Scientist: The target is a bacterial SEC-C motif domain protein, or possibly one domain of it, and the binder is a 92-residue minibinder.

Target sequence: MYWKKELKRGKQFLADKELVKAMRCFESAVDNCPVTSSAGLEKSLFFLGITLKKLGRTDSAMRCWHLGRKIRNEGRSRQMISIHSNRYGMYRNGDSDQVEDEKAFFGLQLERYFKTKKAKRFCSEAERDVILDIIGAYWSELQADGNFHQLSIDEKIRFFRNQPVIFPVADISSLNNDSSGEIIYTDFKKGELQSMDDLCSCGSGMLFSQCCGRIKSSVELDSGKF

Starting binder: MSKSFALLRRYLDDPDDLDDEEYRELIRFYKALGKFFFRWRRRNGDSSDYDDEDFDFDSDDIDIDFLLMFYFLFRDDFTDEFLDEFFREFER

The predicted pose of the binder on its target:
């Protein structure tokens, strides 16, 4: 019952353009929604995502909608993913193909970087700025060469994953497990991955690029739950 | 502006406050608003985060959550010029 009131209040704050207050209400609705109420939980995540998008936190919005879709595939979160996904399954912002390629490159290198961490997102602006500067230096070199523009999306992903981007070691526990395997441009999984243009084999009814094949990007600071 | 925008607020405050006729008018109004908005943007050549194919206002599945999604995403783009033109066509 409390979470229903928070969901209602969140919508009211959203209507009043009180975005931060709306976000707090929707976060509370998600935190307090019983696991047995999949429709209520999905709806709370759906509106939280809208609120986060309006606050400029597009990566967090996408995470909310992807979680909402996993909870209930028939909800509006699925539609928000379909609307907001670019060719790589990342947040679409009216970008040119070149900008989308850049974001995909960054997203793939961030995936590589975050494998060395416990958290899957940046914990500070200093960390973010340093890591993005490193990736940006590699991108500038790749952009100057320019020999990938003609590749298909699947070929571009393979090409980007094969770039020899090297990160400073951030977690000693990773080193103790396999000190030789930290920086692997050969870390992409070869095999029978679907094409980004195919329907996803998981049965969601979405394109593979918008579902299991999406490039997960987290340029945002760690905001806790979403 | 109009009584129709006030219906949305009444719905958000208490969904049971609207009778069936008022609810149908809320749906009709926001469907018309959405259809007109994307036509208007296309005519004026605006770039958008969204393709007009992303929003199907003629679907049989239109419910209040779809219309709330549209409204919350786009209401900041409702210029005075857009609203004036919309109401000239919508109000009889």
């Amino acid at each position: 019952m409390y979470w229903k009131k928070e969901l209602k209040r969140g919508k009211q704050f959203l209507a009043d353009k009180e975005l931060v207050k709306a976000m707090r209400c929707f976060e509370s609705a998600v935190d307090n929604c019983p696991v047995t109420s999949s429709a209520g939980l999905e709806k709370s995540l759906f509106f939280l995502g809208i609120t986060l998008k309006k606050l400029g936190r597009t990566d967090s919005a996408m995470r909310c909608w992807h979680l909402g879709r996993k909870i209930r595939n028939e909800g509006r979160s699925r539609q928000m993913i379909s609307i907001h996904s670019n060719r790589y399954g990342m947040y679409r912002n009216g970008d040119s193909d070149q900008v989308e390629d850049e974001k995909a490159f960054f997203g793939l290198q961030l995936e590589r970087y975050f494998k060395t961490k416990k958290a899957k997102r940046f914990c500070s602006e200093a960390e973010r700025d340093v890591i993005l500067d490193i990736i940006g230096a590699y991108w500038s070199e790749l952009q100057a060469d320019g020999n990938f523009h003609q590749l298909s999306i699947d070929e571009k992903i393979r090409f980007f994953r094969n770039q020899p981007v090297i990160f400073p070691v951030a977690d000693i526990s990773s080193l103790n497990n396999d000190s030789s395997g930290e920086i692997i441009y050969t870390d992409f999984k070869k095999g029978e991955l679907q094409s980004m243009d195919d329907l996803c084999s998981c049965g969601s009814g979405m394109l593979f690029s918008q579902c299991c094949g999406r490039i997960k990007s987290s340029v945002e600071l760690d905001s806790g739950k979403f | 502006m109009s009584k129709s925008f006030a219906l949305l607020r009444r719905y958000l405050d208490d969904p049971d406050d609207l009778d069936d006729e008022e609810y149908r008018e809320l749906i009709r109004f926001y469907k018309a608003l959405g259809k007109f908005f994307f036509r208007w943007r296309r005519r004026n050549g605006d770039s958008s985060d969204y393709d007009d194919e992303d929003f199907d206002f003629d679907s049989d599945d239109i419910d209040i959550d779809f219309l709330l999604m549209f409204y919350f995403l786009f209401r900041d783009d409702f210029t005075d010029e857009f609203l004036d033109e919309f109401f000239r066509e919508f109000e009889r």

What is the site like?

Colleague: It is mostly helical. The target offers nonpolar side chains such as Leu14, Phe46, Phe47, Met80 and Ile83, along with many positive ones, including Lys17, Lys43, Lys54 and Arg76. The binder meets them with its first helix, a long loop and its third helix. All structures and binding outcomes here are computed, not measured.

Scientist: The first candidate makes the binder swaps E53S and D54Y. How does it fare?

Colleague: The pair is predicted to be helpful and becomes the current lead. Binder position 53 has no steady contact either way. Asp54 lay against target Ile83, whereas Tyr54 also packs against target Ser82 and forms backbone hydrogen bonds involving Ser82 and Gln79. The broader contact may help, though neither swap is isolated.

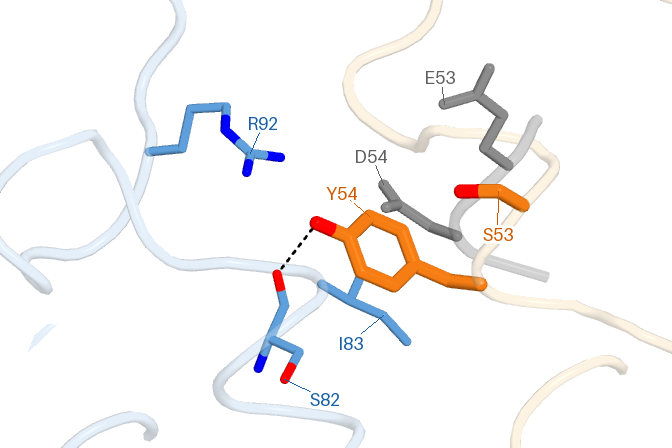
D54Y and E53S near target Ser82, Ile83 and Arg92, with old side chains gray, new ones orange and target residues blue. Each close-up shows one of several predicted models, with close polar atoms joined by dashes; only those that persist from model to model count as bonds in the text.

Scientist: What about R9N, F66S and L73Q?

Colleague: They are predicted to be very harmful, leaving no reliable pose. In the lead, Arg9 forms a salt bridge with target Asp16, Phe66 rests on target Arg76 and Gln79, and Leu73 on target Lys53 and Met80. Removing a charge and two nonpolar side chains together probably costs too much.

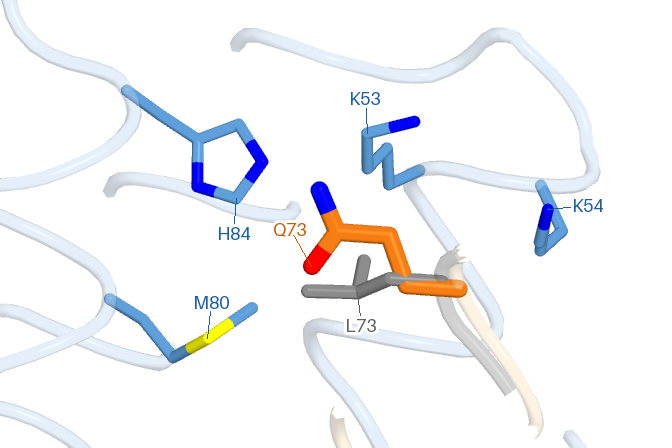
L73Q overlaid on the lead's pose, near target Lys53, Lys54, Met80 and His84.

Scientist: And D49E, F66L and R75Y?

Colleague: This set is predicted to be helpful, and all three carry forward. Arg75 sat beside target Lys17, positive against positive. Tyr75 packs against target Lys17 and Lys54 and retains a hydrogen bond to the target's Leu14 backbone, so relief of repulsion is a plausible reason. Leu66 keeps only the contact with target Arg76, and Glu49 loses Asp49's backbone hydrogen bond to target Arg92.

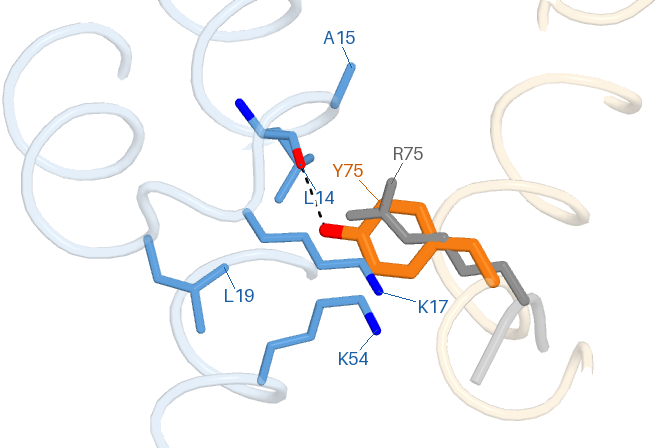
R75Y among target Leu14, Ala15, Lys17, Leu19 and Lys54.

Scientist: How do L66F, L68G and D76Y do?

Colleague: The prediction is that they are very harmful, and no dependable pose emerges. Glycine removes the side chain that Leu68 laid on target Phe47 and may loosen the helix. Tyrosine cannot replace Asp76's salt bridges to target Lys17 and Lys54. Phe66 was present in earlier leads, so it seems the least likely cause.

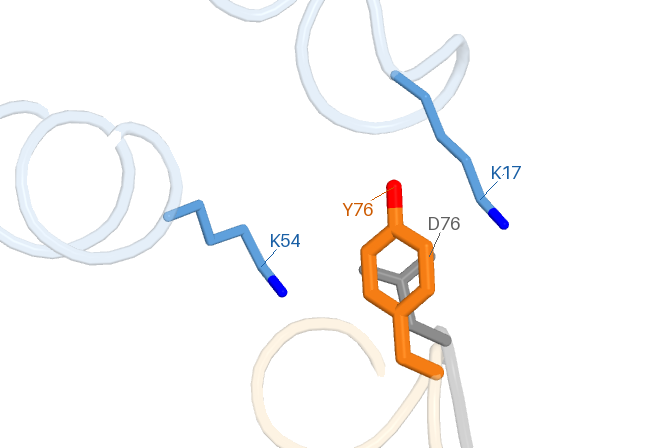
D76Y overlaid on the lead's pose, beside target Lys17 and Lys54.

Scientist: Suppose we take S4G, E49Q and I62V.

Colleague: That is predicted to be helpful, making this candidate the current lead. Glu49 only grazed the target, while Gln49 settles against target Arg92. Binder positions 4 and 62 have no steady contact before or after, so the contacts explain little of the gain.

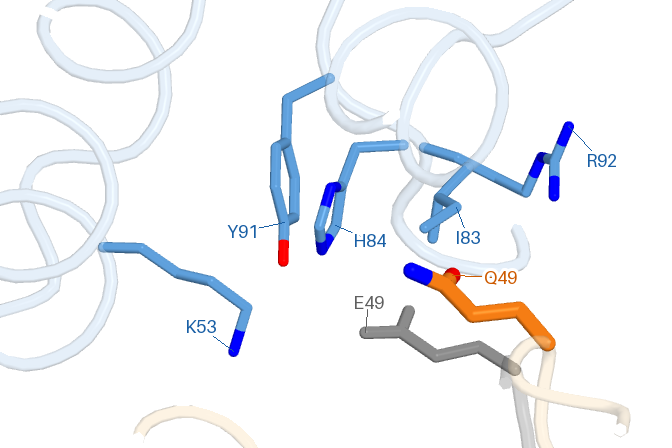
E49Q near target Lys53, Ile83, His84, Tyr91 and Arg92.

Scientist: What happens with F72Y and L73I?

Colleague: They are predicted to be harmful. Tyr72 keeps Phe72's packing on target Leu14, Ala15 and Phe47 and adds a hydrogen bond to the target's Lys11 backbone. Ile73 keeps target Met80 but loses Lys53, and binder Met69 slips off Met80. The new bond may not repay the disturbed packing.

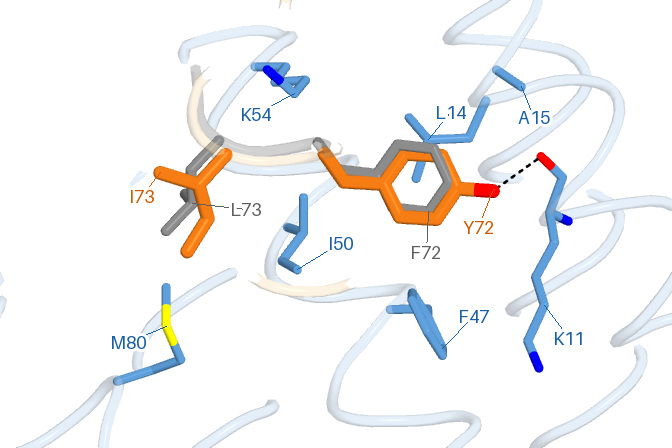
F72Y and L73I with target Lys11, Leu14, Ala15, Phe47, Ile50, Lys54 and Met80.

Scientist: And Y54F, L66F and Y75Q?

Colleague: These are predicted to be harmless, with no real change, so the lead stays. Phe54 reproduces Tyr54's contacts, and Phe66 rests on target Arg76 as leucine did. Gln75 touches less of the target but still meets its Lys17 and bonds to its backbone, now at Ala15. An uncharged hydrogen-bond donor may be enough there.

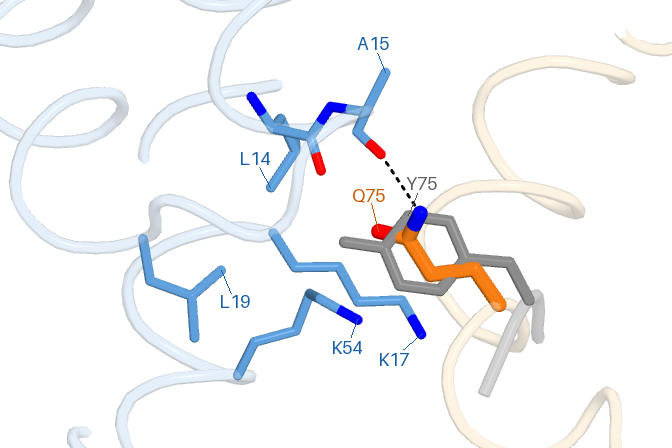
Y75Q beside target Leu14, Ala15, Lys17 and Lys54.

Scientist: What do D13N, D14E and F72M do?

Colleague: Together they are predicted to be harmful. Asn13 preserves the hydrogen bonds to target Lys8 and Gln12, and Glu14 gains a salt bridge to that lysine, which Asp14 hardly reached. But Met72 trades target Phe47 for Ile50. Losing the contact between aromatic rings may outweigh the added charge pair.

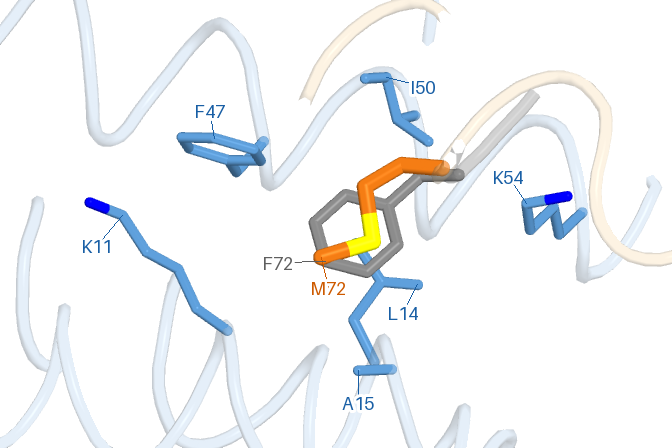
F72M among target Leu14, Ala15, Phe47 and Ile50.

Scientist: How about R9E, L66Y and Y75I?

Colleague: That combination is predicted to be very harmful. Glu9 loses the salt bridge to target Asp16 and now shares its charge. Ile75 touches only target Lys17, and its side chain cannot hydrogen-bond to the backbone. Tyr66 adds contact with target Gln79, apparently too little to compensate.

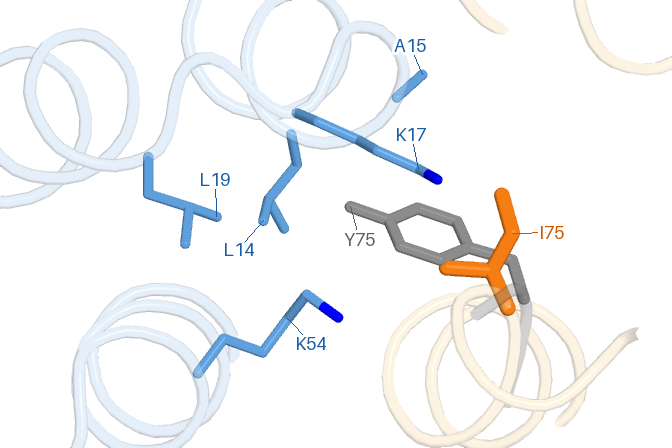
Y75I near target Leu14, Ala15, Lys17 and Lys54.

Scientist: Consider R9N, L12I and D65E.

Colleague: They are predicted to be harmful. Ile12 still packs against target Lys11 and adds Gln12, and Glu65 maintains the salt bridge to target Lys43. Asn9 merely brushes target Ala15, making the lost bridge to target Asp16 the likeliest cost.

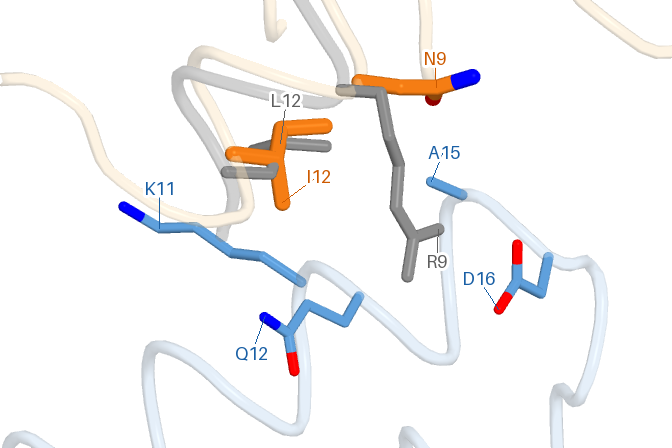
L12I and R9N facing target Lys11, Gln12, Ala15 and Asp16.

Scientist: What of L12F, D14G and L73T?

Colleague: This candidate's swaps are predicted to be very harmful. Phe12 reaches target Ala15 as well as Lys11, and binder position 14 remains marginal. Thr73 gives up leucine's packing on target Lys53 and Met80. Threonine is shorter, more polar and less suited to a helix, which could explain the drop.

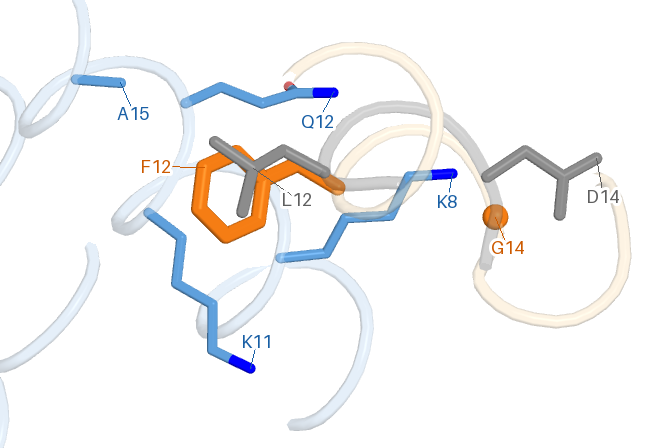
L12F and D14G near target Lys8, Lys11, Gln12 and Ala15.

Scientist: And D13Y with L68I?

Colleague: The two are predicted to be very harmful. Tyr13 keeps the hydrogen bonds to target Lys8 and Gln12 and adds packing on the latter, while Ile68 still meets target Phe47. Elsewhere, binder Asp65 loses its salt bridge to target Lys43. That may contribute, but the local contacts don't explain so large a fall.

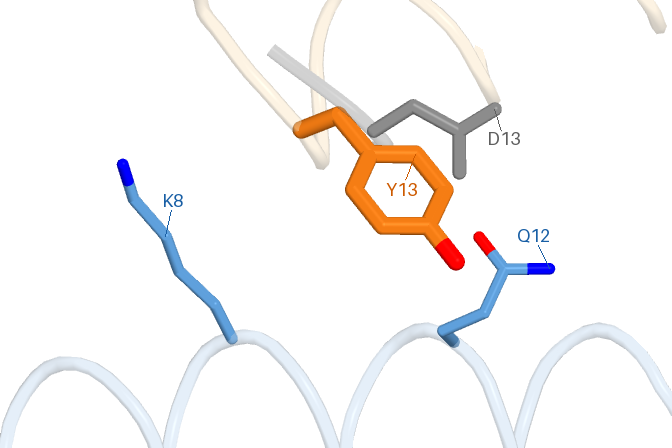
D13Y beside target Lys8 and Gln12.

Scientist: Where do Y50F, D61L and F72Y leave us?

Colleague: They are predicted to be harmful. Phe50 still lies on target Ile83 and His84 but lacks the hydroxyl that bonded to the histidine. Binder position 61 only skims target Arg76 either way. Tyr72 again bonds to the target's Lys11 backbone, and again the candidate falls short, so that bond may be worth little.

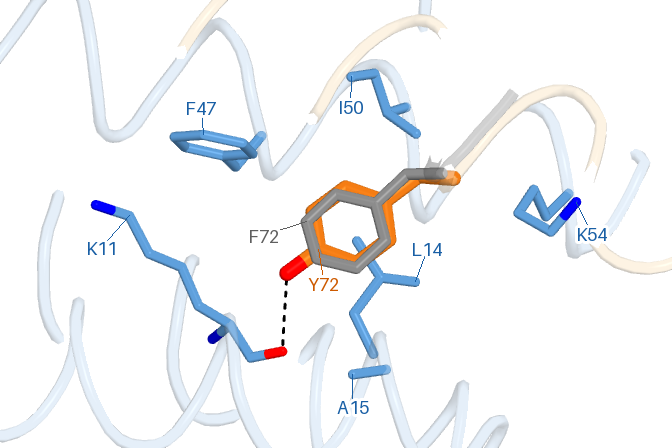
F72Y among target Lys11, Leu14, Ala15 and Phe47.

Scientist: What about Y50N, Y54F and Y75F?

Colleague: These are predicted to be very harmful. Asn50 loses steady contact with target Ile83 and His84. Phe54 and Phe75 keep most of their packing but lose hydrogen bonds involving target Gln79 and Leu14, respectively. Since Phe54 was tolerated earlier, suspicion falls on the other two.

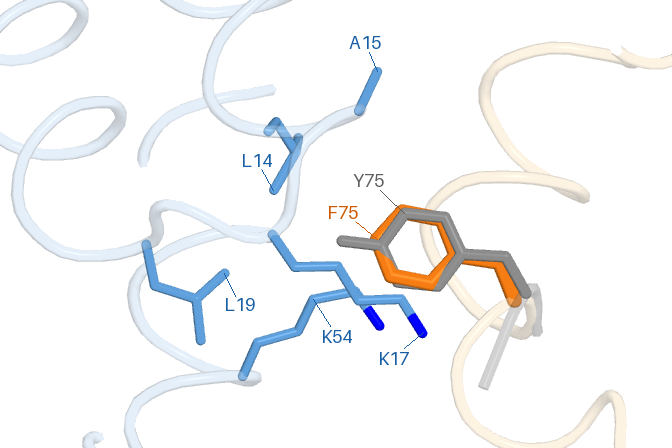
Y75F near target Leu14, Lys17 and Lys54.

Scientist: And L12M, Y50M and M69K?

Colleague: They are predicted to be very harmful, with no trustworthy pose. In the lead, Met69 nestles against target Phe46, Gln79 and Met80, a largely nonpolar spot where a lysine's charge is probably costly. Met50 also gives up the ring and hydroxyl facing target His84, and Met12 alters the side chain on target Lys11.

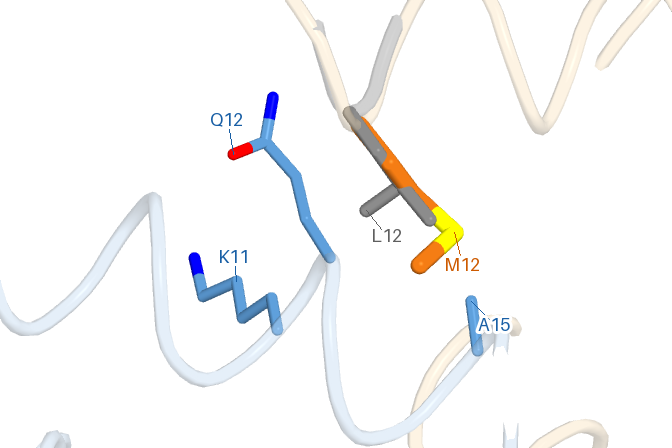
L12M overlaid on the lead's pose, near target Lys11, Gln12 and Ala15.

Scientist: How do Q49D and Y54D compare?

Colleague: The pair is predicted to be harmless, about level with the current lead, which stays. Asp49 drops the contact with target Arg92. Asp54 loses target Ser82 but keeps Ile83 and the backbone hydrogen bond to Gln79. Both swaps restore starting residues, which cautions against crediting earlier gains to Gln49 or Tyr54 alone.

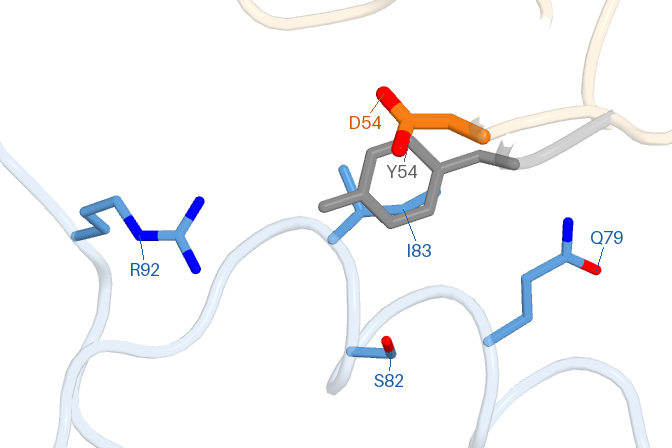
Y54D near target Gln79, Ser82, Ile83 and Arg92.

Scientist: What about F55E, D65V and D76E?

Colleague: They are predicted to be very harmful, and the complex cannot be placed with confidence. Glu55 puts a charge where phenylalanine touched target Ile83, and Val65 cannot pair with target Lys43. Glu76 keeps its charge but changes its reach toward target Lys17 and Lys54. Any of these could contribute.

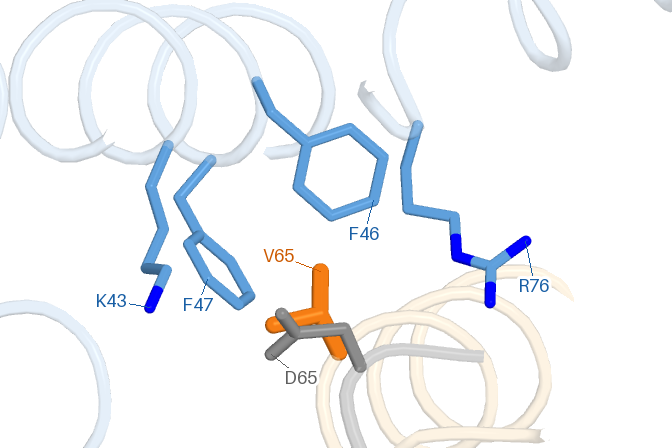
D65V overlaid on the lead's pose, near target Lys43, Phe46, Phe47 and Arg76.

Scientist: Which design is best overall?

Colleague: The one carrying S4G, D49Q, E53S, D54Y, I62V, F66L and R75Y. It is predicted to bind far better than the start, with a confidently modelled interface.

Final binder: MSKGFALLRRYLDDPDDLDDEEYRELIRFYKALGKFFFRWRRRNGDSSQYDDSYFDFDSDDVDIDLLLMFYFLFYDDFTDEFLDEFFREFER

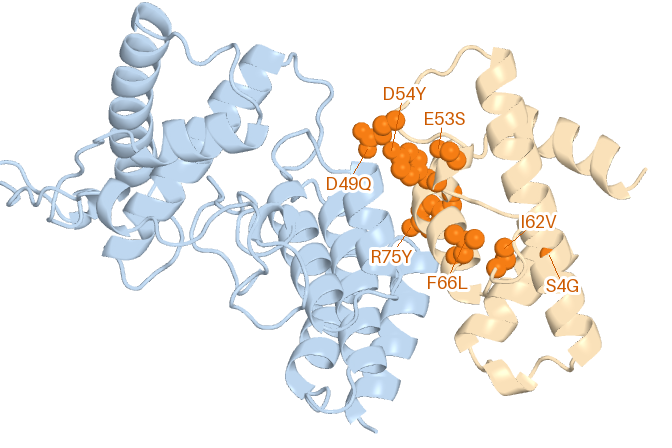
The final complex, with the target pale blue, the binder pale orange and side chains that differ from the start as orange spheres.

Scientist: So what does this target want from a binder?

Colleague: With the caveat that every swap came in a group, the predictions favor a nonpolar face on the binder's third helix: Leu68 and Phe72 against target Phe47, and Met69 and Leu73 against target Met80. Around it they favor matched charges, with binder Asp63, Asp65 and Asp76 meeting target Arg76, Lys43 and the Lys17 and Lys54 pair, and binder Arg9 meeting target Asp16.

They also favor binder Tyr50 against target Ile83 and His84, and an uncharged hydrogen-bond donor, tyrosine or glutamine, at binder position 75. Binder positions 49 and 54 look permissive, and 66 accepts leucine or phenylalanine. The changes to avoid appear to be shrinking or charging the nonpolar face, breaking the salt bridges, and trading established packing for an extra polar contact.